A lone arginine stood at the rim of a leucine-rich patch on the ribonuclease VapC from Spirosoma, and that patch was the target site for a 77-residue helical minibinder. Every structure and outcome here was predicted by a model, and none was measured.

The target sequence was: MTNPSGLFVDTNALIRLLEGDELVITLLSDRLVYASVITEMEMQCKANQPTEERKLIKSLLNDCIIIELTPQVKLEAIKIRRTTRMKLMDSIVAASARFHGLPIVTGDNAFERVAHLDLILLPPR

The binder started as: NEEREQSEILIAALMIYNRFQRAARRLEAGELSAASFNREFDSLMRELRELLARARGPAFRLISEFVSSMLTWKAQQ

Predicted starting complex, target first:
């Protein structure tokens, strides 16, 4: 594992941060936080979300560096999908982290299947 | 600074616990000898205890749980 200045988070890790999970708060302290455009979208797509919750989510996402679905990330995601049988959305998330050399913080052990992905696996709550 | 140090301790601890879980799965599957597992287990435990000595707050609590969980699991083998 390299010792990066930044960490990549999946949607559930970012939700745990929003909910005040002490482990995630400590883990991400004093670091740049990266997320996929998929996570940016997923957190804002929930119907009937209260206005105050939506404001909190936007504020949190504004503090993140959002990795876009560039041609390079897209090609990486296709490779991951083909080699792992992961769902396409998960492949895009993994590709965003792997292409940029960022360790991914996740509670989902499915990411163990992705070769050359630096994985920081969160224990269950 | 201390916040960054505790984050680094947490990352290291999470990776050590994942290595333990993988080794335990391999032992249970017959893919790793008991002798090889015991050597890896002892090494992982030493690393965790070194981190525990430097850990504070949430990191301390998590690493304490990992040590306890690993010892309990080992005793049942």
């Amino acid at each position: 594992m390299t010792n990066p200045s930044g960490l990549f988070v999946d949607t559930n890790a970012l939700i745990r941060l929003l909910e005040g999970d002490e482990l995630v708060i400590t883990l991400l302290s004093d670091r740049l936080v990266y997320a996929s455009v998929i996570t940016e979208m997923e957190m804002q797509c929930k119907a009937n979300q209260p206005t105050e919750e939506r404001k909190l989510i936007k504020s949190l996402l504004n503090d993140c560096i959002i990795i876009e679905l560039t041609p390079q990330v897209k090609l990486e995601a296709i490779k991951i999908r083909r080699t792992t049988r992961m769902k396409l959305m998960d492949s895009i998330v993994a590709a965003s982290a792997r292409f940029h050399g960022l360790p991914i913080v996740t509670g989902d052990n499915a990411f163990e299947r992705v070769a050359h992905l630096d994985l920081i696996l969160l224990p269950p709550r | 600074n201390e916040e960054r140090e505790q984050s680094e301790i947490l990352i290291a601890a999470l990776m050590i616990y994942n290595r333990f879980q993988r080794a335990a799965r391999r032992l249970e599957a017959g893919e790793l000898s008991a002798a090889s597992f015991n050597r890896e287990f002892d090494s992982l435990m030493r690393e965790l205890r070194e981190l525990l000595a430097r850990a504070r707050g949430p990191a301390f609590r998590l690493i304490s749980e990992f040590v306890s969980s690993m010892l309990t699991w080992k005793a049942q083998q």

That arginine was the target's R31, and the patch included L7, L23, L27 and I120. The binder laid its first helix across them, while its third helix reached the target's E22 and L23. Each variant was built from the best design so far, the incumbent, and compared with it.

The first variant was S7V/I11F, in the first helix. Binder S7 had hydrogen-bonded to target R31 and the L27 backbone, while I11 had rested against target L7, L27 and I120. Predicted binding was greatly reduced. Valine made only glancing contact, and phenylalanine kept the old partners and added R31. Lost hydrogen bonds or aromatic bulk could each have been responsible.

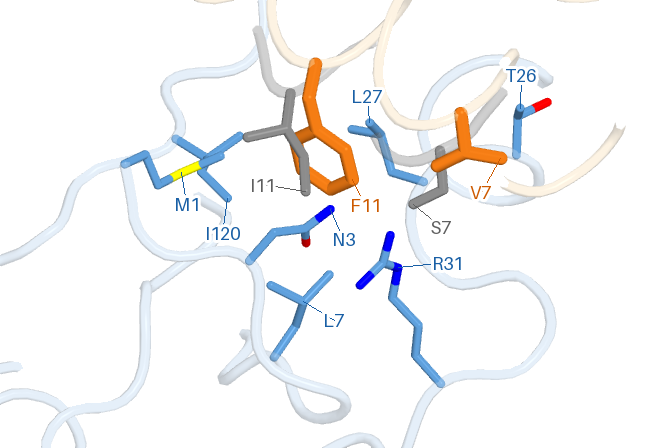
S7V/I11F near target L7, L27, R31 and I120, with old side chains gray, new ones orange and target residues blue. Here and below, any dashes link polar atoms that lie close in one sampled model; the text follows the consensus of the predictions, so the two can differ.

R61Q replaced a third-helix arginine that formed a salt bridge with target E22. Predicted binding was essentially unchanged, and the starting design stayed. Glutamine found no lasting partner, suggesting that the bridge contributed little.

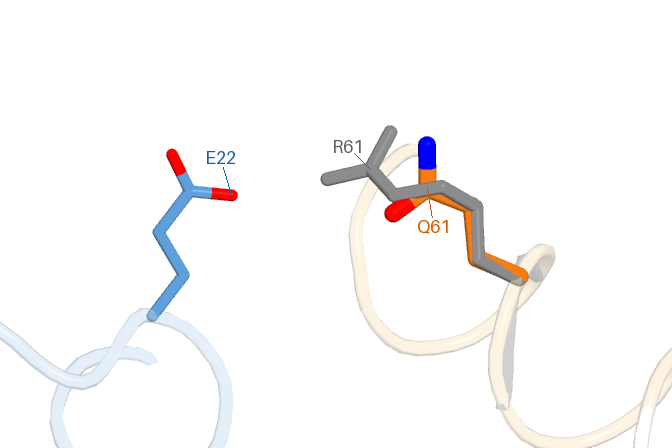
R61Q beside target E22.

E3Q/E8I/R61F changed that same arginine and two first-helix glutamates, which grazed target S29 and R31 respectively. This variant badly underperformed in silico. It could not be placed reliably on the target, so there were no contacts to show which change mattered.

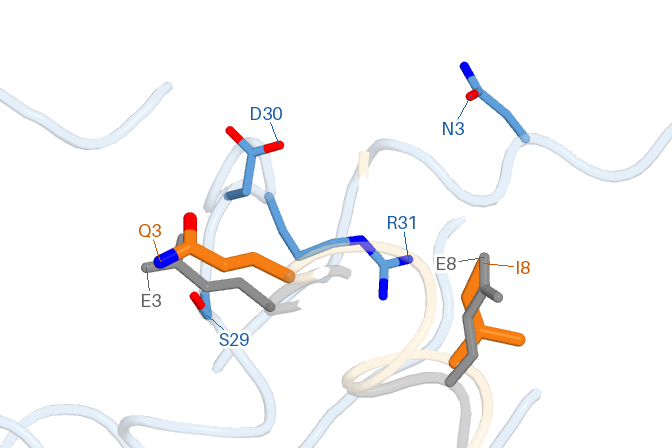
E3Q and E8I near target S29, D30 and R31.

I11V took one carbon from the isoleucine lying against target L7, L27 and I120. The change was predicted to strengthen binding greatly, and this variant became the incumbent. Valine kept L27 and I120, while new hydrogen bonds joined binder R4 to the target's D30 backbone and binder N18 to target E112. The smaller side chain may have let the helix settle differently.

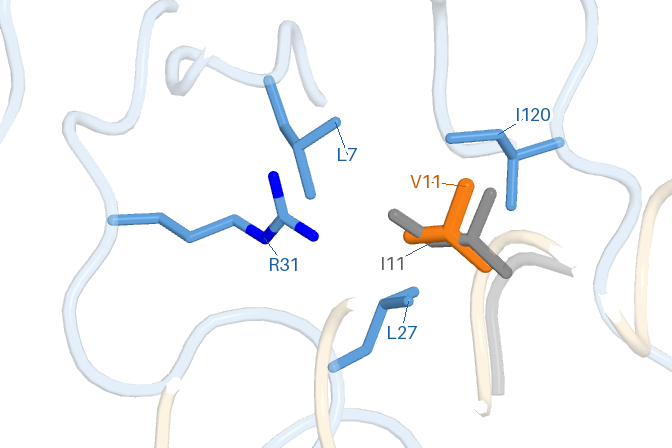
I11V among target L7, L27, R31 and I120.

E8Q neutralized the binder glutamate that brushed target R31. Predicted binding was reduced. Glutamine touched R31 just as lightly, so the contacts offered little explanation, although a negative charge can attract an arginine even without a close salt bridge.

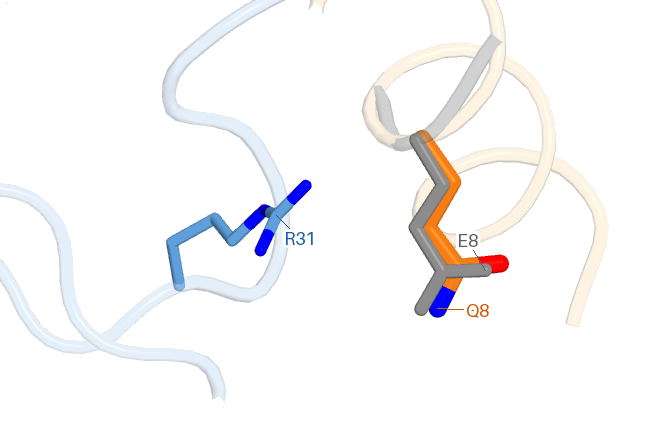
E8Q beside target R31.

M15R replaced a first-helix methionine that leaned on target I120. The variant performed about as well in silico as the incumbent and was not kept. Arginine formed a salt bridge with target D118, perhaps an even trade for the lost nonpolar contact.

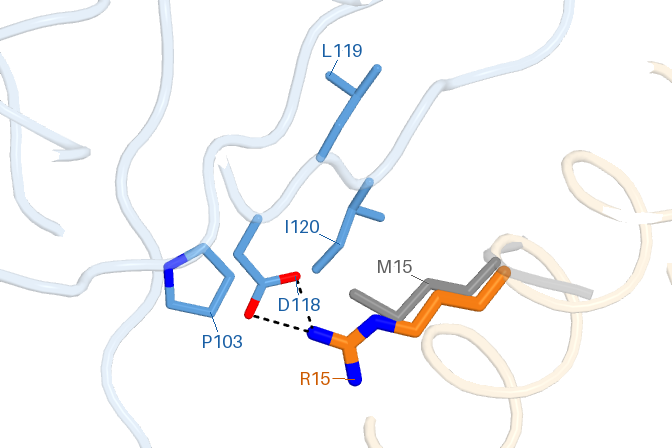
M15R near target D118 and I120.

In E8D/V11I/I16V, the glutamate had skimmed target R31, the valine had sat against L27 and I120, and the isoleucine had no regular partner. Together they were predicted to weaken binding, even though aspartate formed a salt bridge with R31 and I11 regained target L7. Undoing the earlier gain at position 11 was the likeliest cause, though this variant did not isolate it.

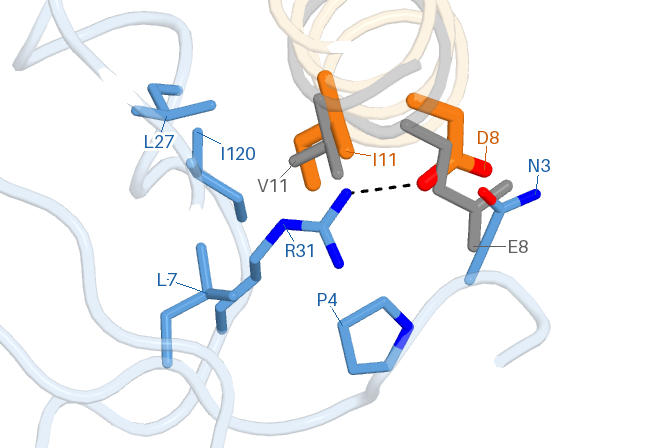
V11I and E8D near target L7, L27, R31 and I120.

L51I altered a second-helix leucine that made no sustained contact with the target. Predicted binding stayed level, and the change was dropped. Isoleucine was equally uninvolved, as one might expect of a conservative swap away from the interface.

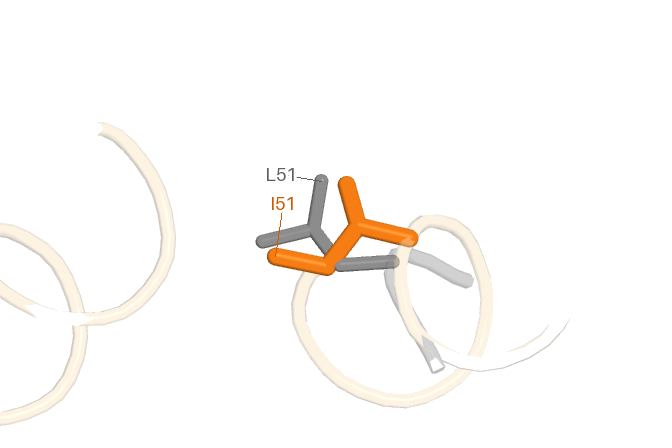
L51I, with no target residue near enough to draw.

L10Y put tyrosine where a first-helix leucine nestled among target L23, T26 and L27. Predicted binding fell sharply, and no dependable arrangement of the complex emerged. The large ring with its polar hydroxyl may simply not have fitted.

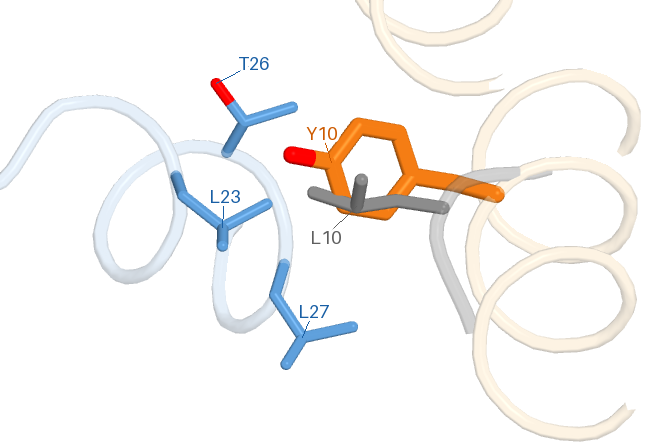
L10Y against target L23, T26 and L27.

L62V shortened the third-helix leucine that met target L23. This variant underperformed in silico by a wide margin. Valine still touched L23, but binder L14 now met it too, binder F66 reached target P123, and binder N18 lost its hydrogen bond to target E112. The shorter side chain may have shifted how both helices sat.

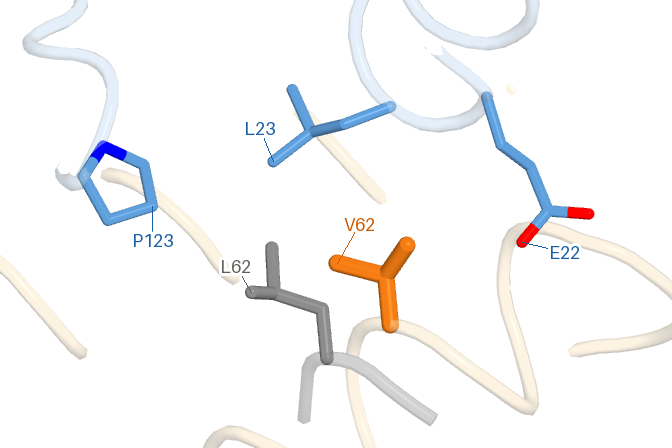
L62V near target E22, L23 and P123.

V11L lengthened the binder valine resting on target L27 and I120. It was predicted to weaken binding severely. Leucine kept both partners, but the bond from binder N18 to target E112 disappeared, hinting that this leucine did not suit the helix as it then stood.

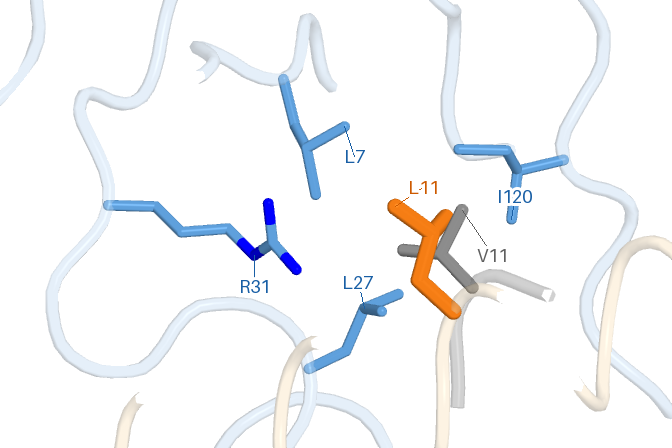
V11L among target L7, L27, R31 and I120.

V11L/Q21A paired the same change with the replacement of a first-helix glutamine that only grazed target L121. Predicted binding improved, and both changes passed into the new incumbent. Leucine again met L27 and I120, and alanine had no steady partner. Binder S7 gained hydrogen bonds with target T26 and R31, and binder E3 settled against target S29.

The N18 bond was lost here too, so its loss alone could not explain the previous result. Since Q21A was the only difference between the two variants, it accounted for the reversal, possibly by letting the helix reseat around the leucine.

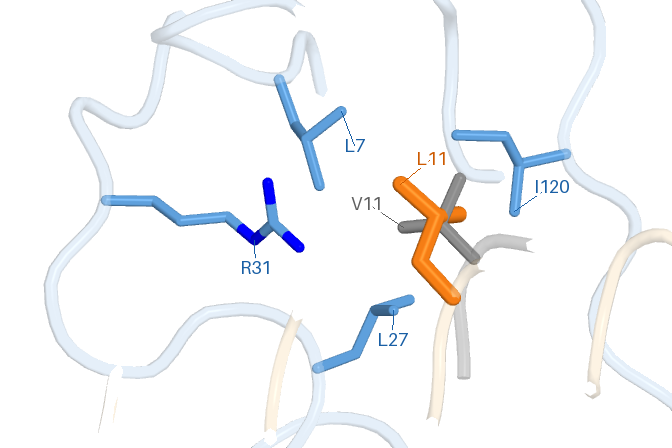
V11L, from V11L/Q21A, near target L7, L27, R31 and I120.

M15R/L62I/F66W involved both contacting helices. Binder M15 had lain against target I120 and L62 against E22 and L23, while F66 had scarcely reached L23 and P123. The variant outperformed the incumbent in silico and replaced it. Arginine bridged to D118 while keeping I120, isoleucine retained the leucine's partners, and tryptophan pressed against L23 and P123. Binder E8 also gained a salt bridge with target R31, and binder R4 a hydrogen bond to target S5. Fuller coverage by the larger ring was a plausible reason, but no single change could be credited.

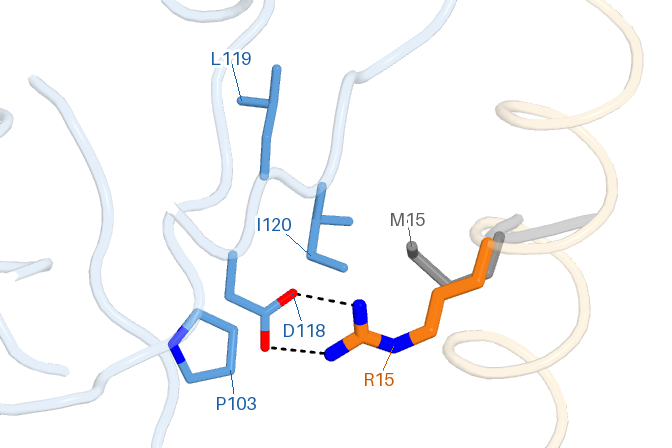
M15R, from M15R/L62I/F66W, near target D118 and I120.

R4F/Y17W/R22K ran along the first helix. Binder R4 had made polar bonds with target S5 and D30, Y17 had rested on P123, and R22 had formed a salt bridge with E112. Predicted binding was about the same, so the incumbent stood. Phenylalanine lay against S5, D30 and R31, tryptophan only skimmed P123, and lysine had no stable partner. Either the new packing offset the losses, or those contacts mattered little.

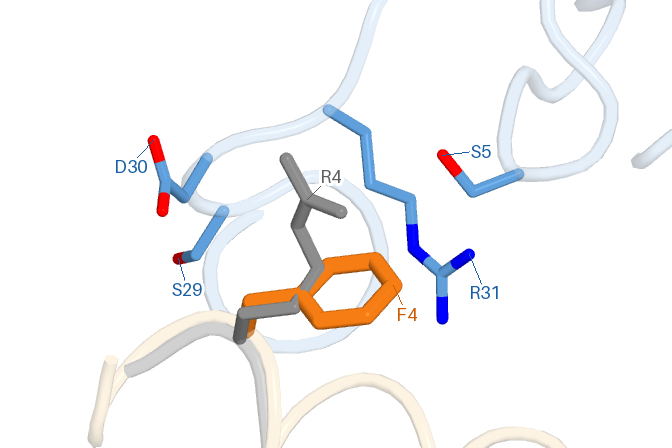
R4F near target S5, S29, D30 and R31.

L11I/R15F changed two binder residues that shared target I120, with the leucine also touching L27 and the arginine paired with D118. The combination reduced predicted binding. Both new side chains kept the nonpolar contacts, but the D118 bridge vanished, as did binder E8's bridge to target R31 and binder L14's contact with I120. The lost charge, the altered branching at position 11, or both may have been to blame.

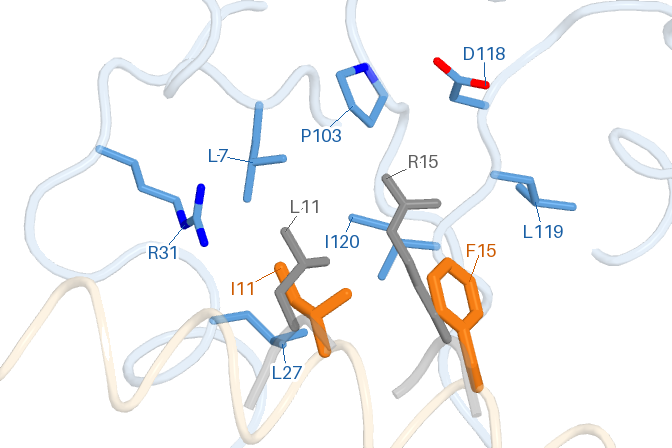
L11I/R15F near target L27, R31, D118 and I120.

In E3L/E8D/L10A, binder E3 had touched target S29, E8 had bridged to R31, and L10 had sat among L23, T26 and L27. Predicted binding hardly moved, and the changes were not kept. Aspartate preserved the bridge, while the new leucine and alanine made only faint contact. In this company, position 10 apparently tolerated shrinking better than it had earlier tolerated tyrosine.

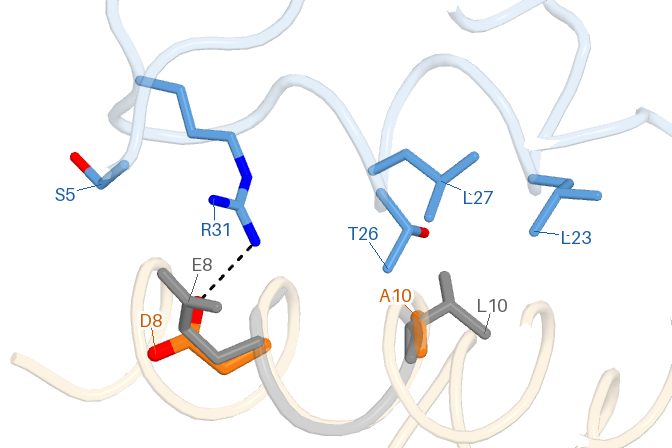
L10A and E8D near target L23, T26, L27 and R31.

The best design overall was therefore I11L/M15R/Q21A/L62I/F66W. It far outperformed the starting design in silico, and its interface was predicted with confidence.

Its sequence was: NEEREQSEILLAALRIYNRFARAARRLEAGELSAASFNREFDSLMRELRELLARARGPAFRIISEWVSSMLTWKAQQ

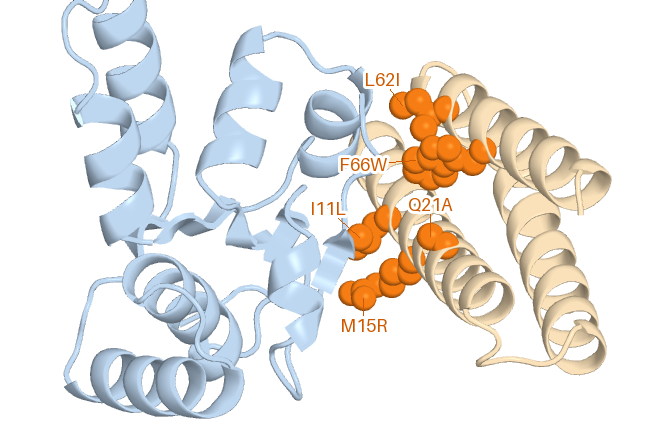
The final complex, with the target pale blue, the binder pale orange and side chains that differ from the start as orange spheres.

What did this target want from a binder? The predictions favored a nonpolar stripe at binder positions 10, 11 and 14, covering target L23, L27, I120 and P123. Position 11 was sensitive to shape and context: valine did well, and leucine did well only alongside alanine at 21. On the third helix, they favored leucine or isoleucine at 62 against target L23, and the best design added tryptophan at 66.

Around that core, the favored design used serine at 7 for hydrogen bonds, an acidic residue at 8 facing target R31, and arginine at 15 facing target D118. The salt bridges from binder positions 22 and 61 looked dispensable. The predictions argued against tyrosine at 10, valine at 62 and glutamine at 8. With less certainty, because the changes came in pairs, they also argued against valine at 7 and phenylalanine at 11 or 15.